User: The target is the bacterial RNA-binding protein KhpA.

Target sequence: MVDYKEFLEYIIKGIVNNPDKVEIEKTVDEMGVLLTVKAHPSDVGLIIGKKGSVAQAIRALTRIVGLKNKARVNIKIEQPNQ

Starting antibody Fv, with heavy (HC) and light (LC) chains each numbered sequentially: VH: QVQLQESGPGLVKPSETLSLTCTVSGFSIGVYFWHWVRQAPGKGLEWLGVIIEYGATLYNTPFTSRLTISVDTSKNQFSLKLSSVTAADTAVYYCAREYIATFDHWGQGTLVTVSS VL: EIVLTQSPDFQSVTPKEKVTITCRASQSVLRLLHWYQQKPDQSPKLLIKHASELQSGIPSRFSGSGSGTDFTLTINSLEAEDAATYYCQQSDSFPVTFGQGTKLEIK

Predicted structure:
Amino acid sequence: MVDYKEFLEYIIKGIVNNPDKVEIEKTVDEMGVLLTVKAHPSDVGLIIGKKGSVAQAIRALTRIVGLKNKARVNIKIEQPNQ
Amino acid sequence: QVQLQESGPGLVKPSETLSLTCTVSGFSIGVYFWHWVRQAPGKGLEWLGVIIEYGATLYNTPFTSRLTISVDTSKNQFSLKLSSVTAADTAVYYCAREYIATFDHWGQGTLVTVSS
Amino acid sequence: EIVLTQSPDFQSVTPKEKVTITCRASQSVLRLLHWYQQKPDQSPKLLIKHASELQSGIPSRFSGSGSGTDFTLTINSLEAEDAATYYCQQSDSFPVTFGQGTKLEIK
Repeated sequence: MVDYKEFLEYIIKGIVNNPDKVEIEKTVDEMGVLLTVKAHPSDVGLIIGKKGSVAQAIRALTRIVGLKNKARVNIKIEQPNQ
Repeated sequence: QVQLQESGPGLVKPSETLSLTCTVSGFSIGVYFWHWVRQAPGKGLEWLGVIIEYGATLYNTPFTSRLTISVDTSKNQFSLKLSSVTAADTAVYYCAREYIATFDHWGQGTLVTVSS
Repeated sequence: EIVLTQSPDFQSVTPKEKVTITCRASQSVLRLLHWYQQKPDQSPKLLIKHASELQSGIPSRFSGSGSGTDFTLTINSLEAEDAATYYCQQSDSFPVTFGQGTKLEIK
């Protein structure tokens, strides 16, 4: 059984150029579990992708893994201050 | 504007498969959770299971061997099959949409009677 | 599995009175507890979400409170149309569970 926070961390670290700067914060809100992705500012574009396509795929995978772990899992990608 | 409507046979014989479809209108099946809930006559609400648009499911433990929930996004529908039914499966069956962890839209419900 | 226990199971009440229904969870659900109203021969209707947030279109005489394991639904100045069965539901974890229901009747 794959932990959804560890799953998301593994995927994000595999995508970005600065994997040691990746942090996943788990909190609980009205929608269930919220995973907040923090990454190096130069990597945020890779995580989001063109028209949000990468972020949508990551959200889909994490929703599936979350459900299999009996949780409602949502993702927030923290935007850099530029 | 989201509307859900259950459809399917109202009478099912013991040992056969109960089959229902929920048709969603006014919105696409998307990032929501889609549930089946039932209510035996005079009894409380019993959660059966959930599906998301990608086809991943989670079923309530007593039903894991008999229940199949499926989704057809091209028809904007999700469906329920419950095999090997008995009189204990007689109930009103509801489909429901979950938005922000609550069931904000319910179908009108359909009574399914399991009888010889 | 999180068990929700409502109290009372049944209550006969006079119009204009205040009604209080409780829901106790077998473990903390934080504020992830919701209330539904079901009138005879109708589907359930969402009343209160996240312990205390009134759903759009629901009369202000309904209110909710609580967190953790103990929750309360309050109807201030009951109206005849409020005769129904009320259910609590938790969304903290799957499986989804409901309380056993509280039936309100009008004297």

Model: All structures and binding effects here are computational predictions, not experimental measurements.

User: Does HC I52P with HC A101K make a tighter or looser binder than the start?

Model: Far looser, by prediction. HC Ile52 in CDR-H2 lies against the target's helical Arg63, Ile64 and Leu67, while HC Ala101 in CDR-H3 only grazes target Glu30 and Arg72. The variant cannot be placed reliably. Proline may distort CDR-H2, but lysine could share the blame.

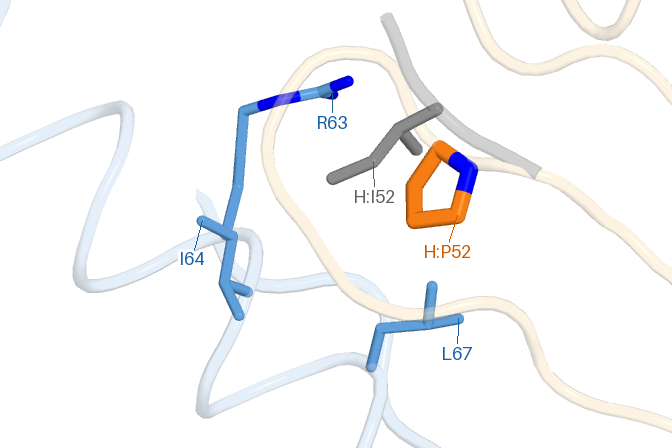
HC I52P overlaid on the earlier pose, with the old side chain gray, the new one orange, and target Arg63, Ile64 and Leu67 blue. The close-ups each come from a single predicted structure, whose polar contacts are dashed; some don't hold up in repeat predictions, and the text doesn't count them.

User: Would LC L32F hurt how the antibody sticks?

Model: No, it is predicted to help. In CDR-L1, leucine contacts target Glu30, whereas phenylalanine also reaches Val28 and Gly32, although LC Leu30 loses its contact with target Val28. The broader ring probably covers this patch better, and the mutation is kept.

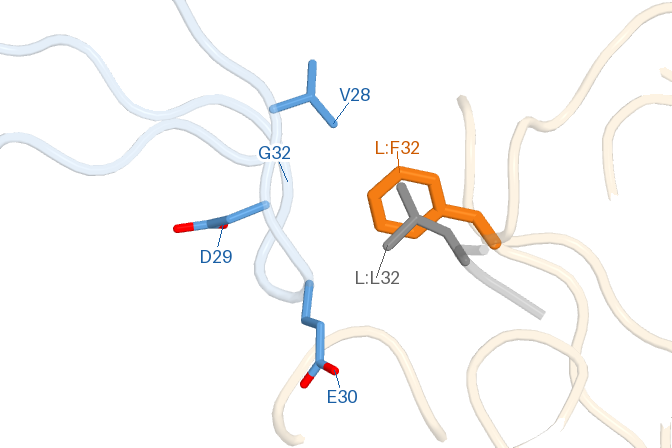
LC L32F beside target Val28, Asp29, Glu30 and Gly32.

User: True or false: adding HC T57V strengthens binding.

Model: False; predicted binding is essentially unchanged. This CDR-H2 threonine skims target Leu67, and the similarly sized valine only brushes Leu67 and Lys68, so the hydroxyl seems to matter little. Threonine stays.

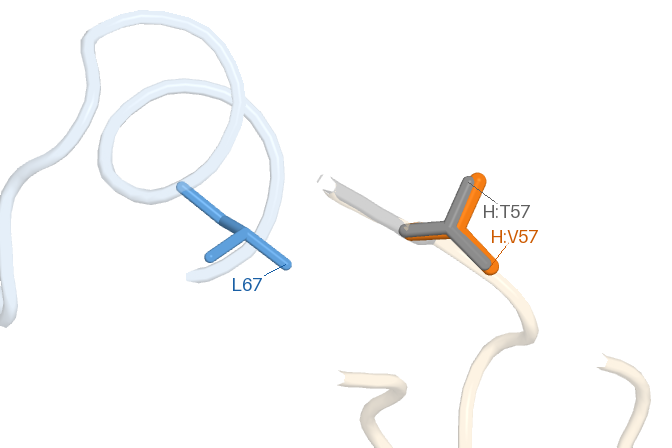
HC T57V near target Leu67.

User: Would HC I100L outcompete the best design so far?

Model: Plausibly not; the predictions look evenly matched. Both hydrophobic isomers rest against Glu30 and Met31 in a target loop, apparently doing the same job in CDR-H3. Isoleucine stays.

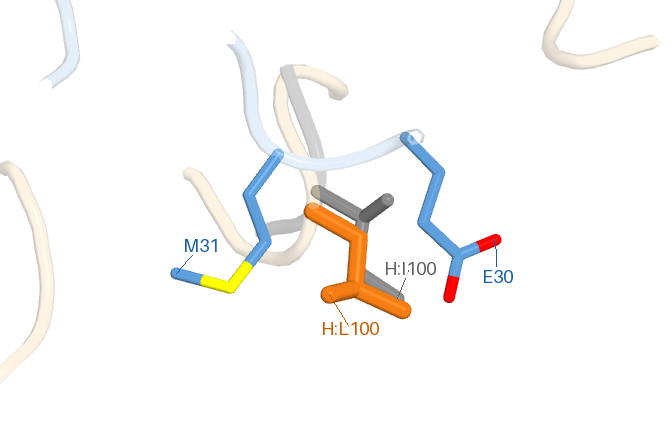
HC I100L beside target Glu30 and Met31.

User: Is binding tighter or looser with HC I52M and HC I100V?

Model: It is computed to be much looser. The two isoleucines contact the target's helix and its Glu30–Met31 loop respectively, and the variant has no dependable pose. Flexible methionine may fit the helix poorly, or valine may be too short for the loop.

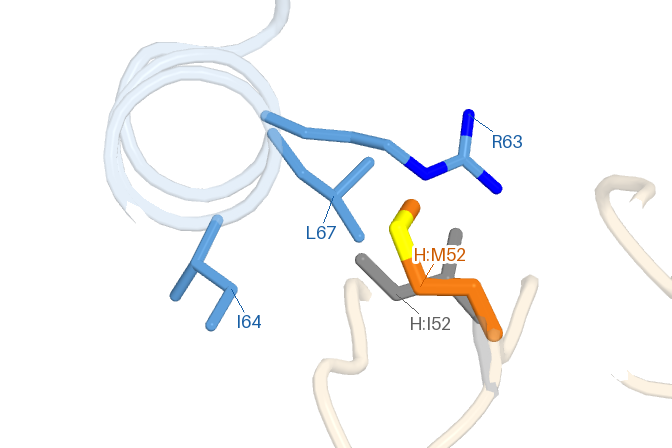
HC I52M overlaid on the earlier pose, with target Arg63, Ile64 and Leu67.

User: Would LC F32Y together with LC S91W hurt binding?

Model: Yes, it's predicted to hurt badly. LC Phe32 covers target Val28, Glu30 and Gly32, and the backbone of LC Ser91 in CDR-L3 hydrogen-bonds to target Arg72. No convincing complex emerges afterward. Bulky tryptophan could crowd that arginine, though the added tyrosine hydroxyl may also contribute.

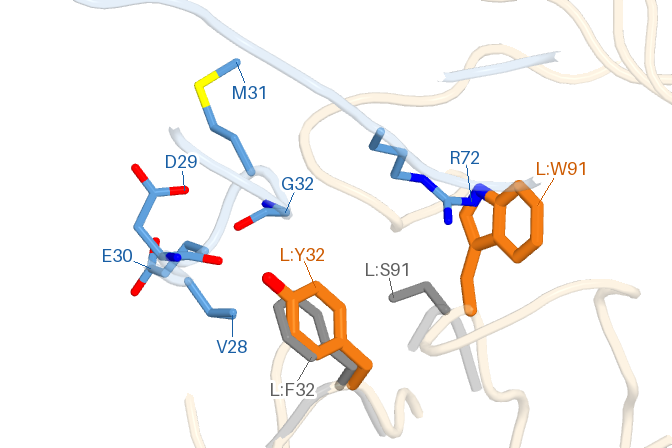
LC F32Y and S91W overlaid on the earlier pose, with target Val28 through Gly32 and Arg72.

User: True or false: LC F94Q strengthens binding.

Model: False; modelled binding gets far weaker. LC Phe94 in CDR-L3 sits against target Leu67, Lys70 and Arg72, and with glutamine the binding pose becomes uncertain. This single mutation suggests that the leucine and the long carbon stems of lysine and arginine need a large nonpolar partner.

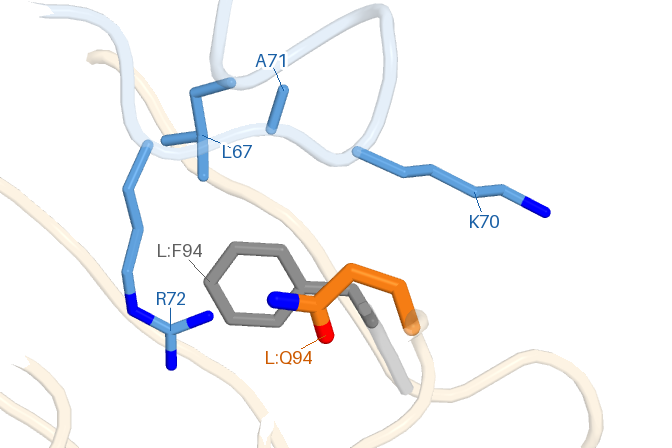
LC F94Q overlaid on the earlier pose, with target Leu67, Lys70, Ala71 and Arg72.

User: Would HC I52A with HC I100P outcompete the best design so far?

Model: No, it would be expected to lose. HC Ala52 gives up target Ile64 and scarcely reaches Arg63 and Leu67. HC Pro100 still contacts target Glu30 and Met31, and HC Tyr99 gains contact with that methionine. Lost helix packing is the likelier cause, though neither mutation is isolated.

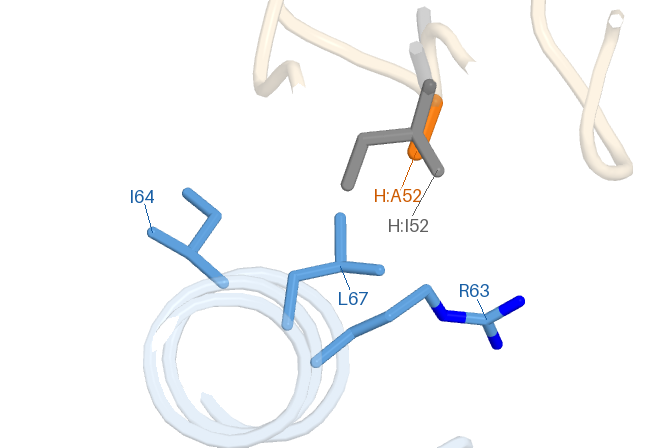
HC I52A beside target Arg63, Ile64 and Leu67.

User: Does pairing HC E53S with HC I100P give a tighter or looser binder?

Model: A much looser one, the predictions say. Serine cannot make the salt bridge from HC Glu53 in CDR-H2 to target Arg63, and no trustworthy pose shows whether proline still meets target Glu30 and Met31. Since it does in the previous trial, suspicion falls on the lost charge, without clearing proline.

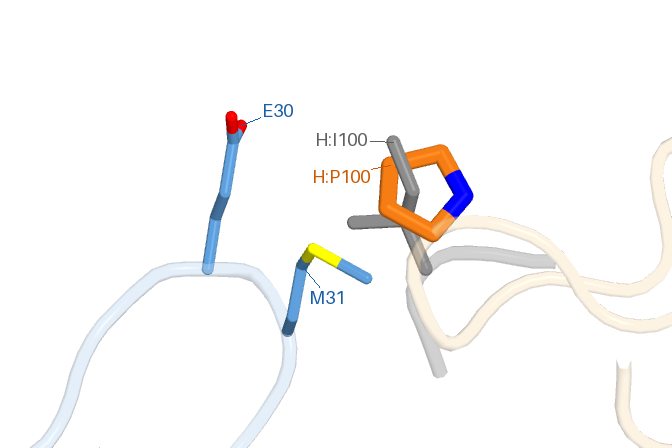
HC I100P with target Glu30 and Met31.

User: Would HC F33Y plus HC L58S hurt the antibody's grip?

Model: No, the modelled grip actually improves. In CDR-H1, HC Phe33 contacts target Arg63 and Arg72, while tyrosine keeps only Arg72. In CDR-H2, HC Leu58 contacts target Leu67 and Lys70, while serine keeps only Leu67. These contacts don't explain the gain, and both mutations carry forward together.

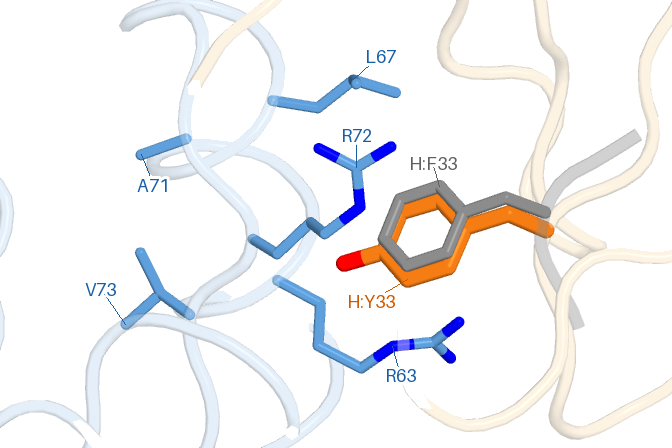
HC F33Y with target Arg63, Leu67, Ala71, Arg72 and Val73.

User: True or false: HC Y32F strengthens binding.

Model: False; computed binding stays about level. This CDR-H1 residue goes from glancing contact with target Arg63 to hydrogen-bonding it through the backbone, with no evident benefit. The hydroxyl appears dispensable, but tyrosine is retained.

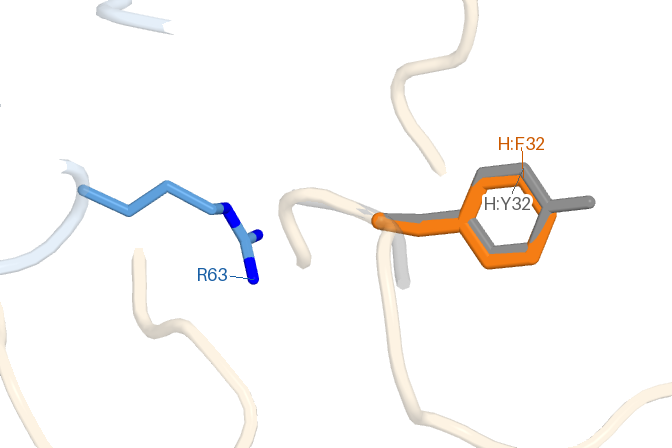
HC Y32F beside target Arg63.

User: Would LC H50N with LC V96Y outcompete the best design so far?

Model: No, it is predicted to lose by a wide margin. LC His50 in CDR-L2 leans on target Glu30 and hydrogen-bonds to its backbone, while LC Val96 in CDR-L3 hardly meets target Arg72. The variant's placement is unresolved. Asparagine may not reproduce histidine's fit, or tyrosine may be too large.

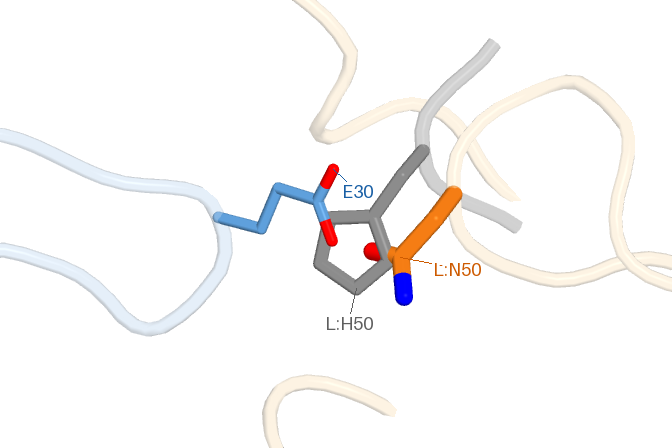
LC H50N with target Glu30.

User: Tighter or looser with HC Y54T and LC F94M?

Model: Far looser, as modelled. HC Tyr54 in CDR-H2 spans target Ala60 and Ile64, but threonine reaches only Ile64. LC Met94 keeps target Leu67, Lys70 and Arg72, yet loses the Ala71 contact and the backbone-to-backbone hydrogen bond with Lys70 that phenylalanine has in the best design so far.

Elsewhere, the HC Tyr32 backbone gains a hydrogen bond to target Arg63, and HC Tyr33 replaces HC Ser58 against target Leu67. Losing either ring, or both, may outweigh these adjustments.

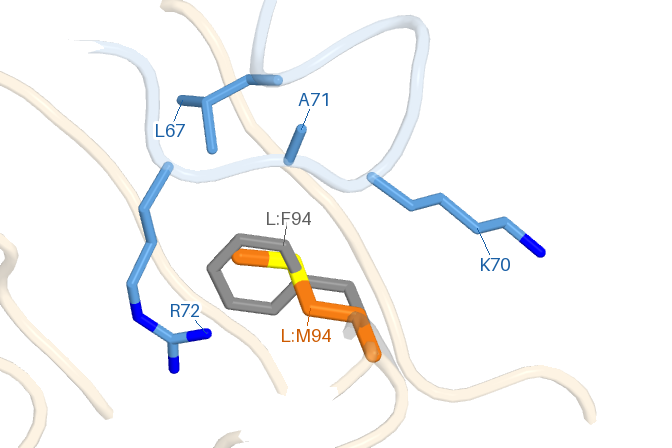
LC F94M beside target Leu67, Lys70, Ala71 and Arg72.

User: Would HC V31G with HC S58Q hurt binding?

Model: No, the pair is expected to help. HC Gln58 keeps serine's contact with target Leu67 and adds a hydrogen bond to that residue's backbone. In CDR-H1, HC Gly31 only grazes target Arg63, as valine does, but the neighboring HC Tyr32 backbone now hydrogen-bonds to it. Glutamine's reach and glycine's flexibility could each contribute, and both are kept.

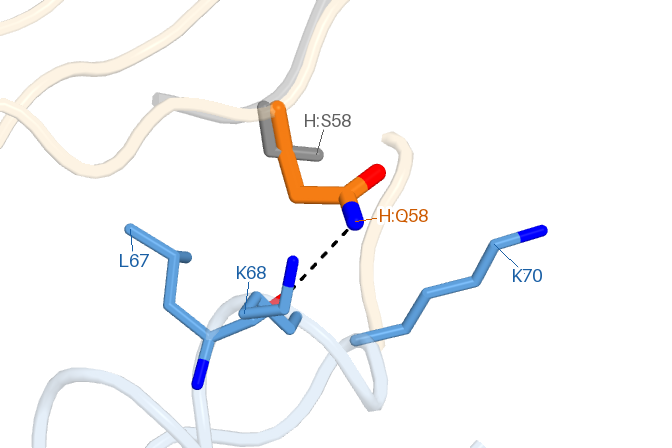
HC S58Q beside target Leu67, Lys68 and Lys70.

User: True or false: HC T57P strengthens binding.

Model: False; predicted binding weakens. Threonine brushes target Leu67, whereas proline makes no consistent contact. HC Tyr33 picks up that leucine, but LC Phe94 loses its backbone hydrogen bond with target Lys70. Since valine is tolerated here, proline's backbone constraint is a plausible cause.

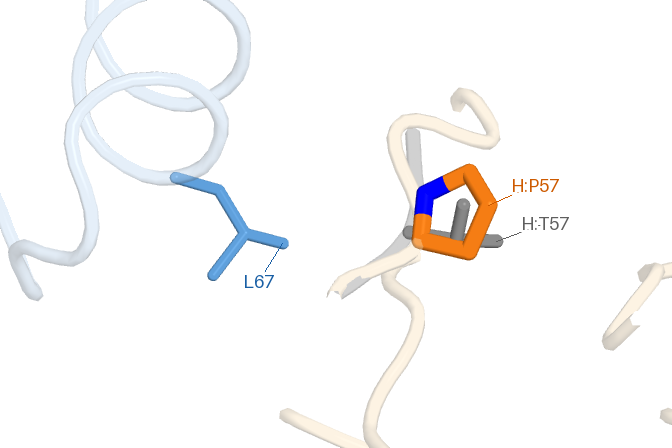
HC T57P near target Leu67.

User: Would HC Q58D with LC F94K outcompete the best design so far?

Model: No, it is expected to fall far behind. HC Gln58 holds target Leu67, and LC Phe94 covers target Leu67 and Lys70 through Arg72; their replacements yield no credible pose. Aspartate cannot donate glutamine's hydrogen bond, and lysine brings positive charge to an already positive patch, so either could be responsible.

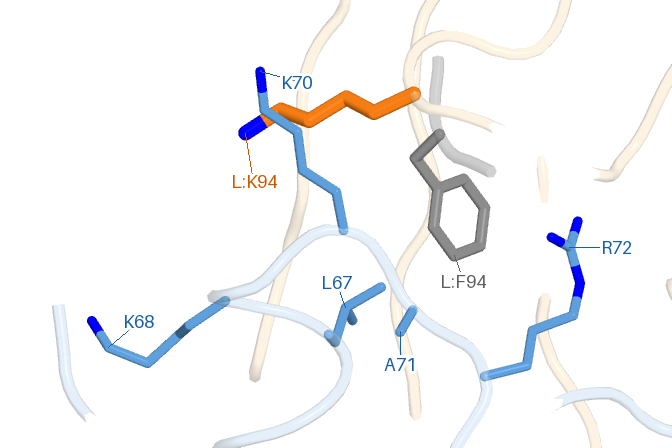
LC F94K overlaid on the earlier pose, with target Leu67, Lys68, Lys70, Ala71 and Arg72.

User: Which design is best overall?

Model: The one carrying LC L32F and HC V31G, F33Y and L58Q, the last by way of serine. It is predicted to bind far better than the start.

Its sequence: VH: QVQLQESGPGLVKPSETLSLTCTVSGFSIGGYYWHWVRQAPGKGLEWLGVIIEYGATQYNTPFTSRLTISVDTSKNQFSLKLSSVTAADTAVYYCAREYIATFDHWGQGTLVTVSS VL: EIVLTQSPDFQSVTPKEKVTITCRASQSVLRFLHWYQQKPDQSPKLLIKHASELQSGIPSRFSGSGSGTDFTLTINSLEAEDAATYYCQQSDSFPVTFGQGTKLEIK

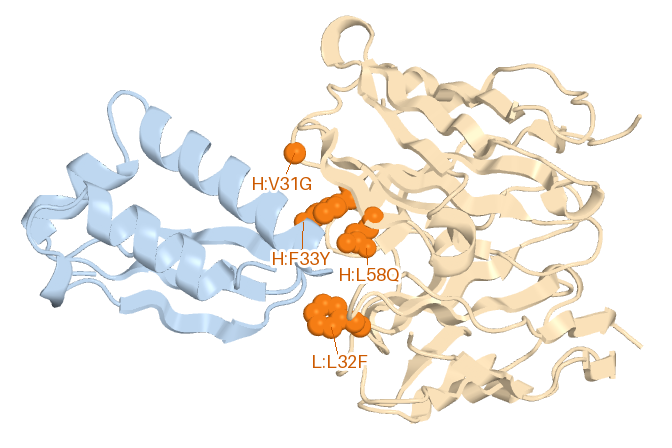
The final complex, with the target pale blue, the binder pale orange, and side chains that differ from the start as orange spheres.

User: What does this target want from a binder?

Model: Along the target helix from Ala60 to Leu67, the predictions favor branched, hydrophobic HC Ile52 and aromatic HC Tyr54, with acidic HC Glu53 pairing with target Arg63 and the HC Gln58 amide reaching the backbone of target Leu67. These preferences are inferred from paired mutations.

The clearest evidence supports two aromatic rings: LC Phe94 against target Leu67 and Lys70 through Arg72, and LC Phe32 over target Val28, Glu30 and Gly32. Target Arg72 also meets HC Tyr33, acidic HC Glu98 and the LC Ser91 backbone. The target loop around Glu30 takes a hydrogen bond from LC His50 and accepts isoleucine or leucine at HC 100.

The predictions disfavor a polar replacement for LC Phe94 and proline at HC 57. Less certainly, they argue against replacing HC Ile52, removing the charge at HC 53, or putting bulky rings at LC 91 and 96.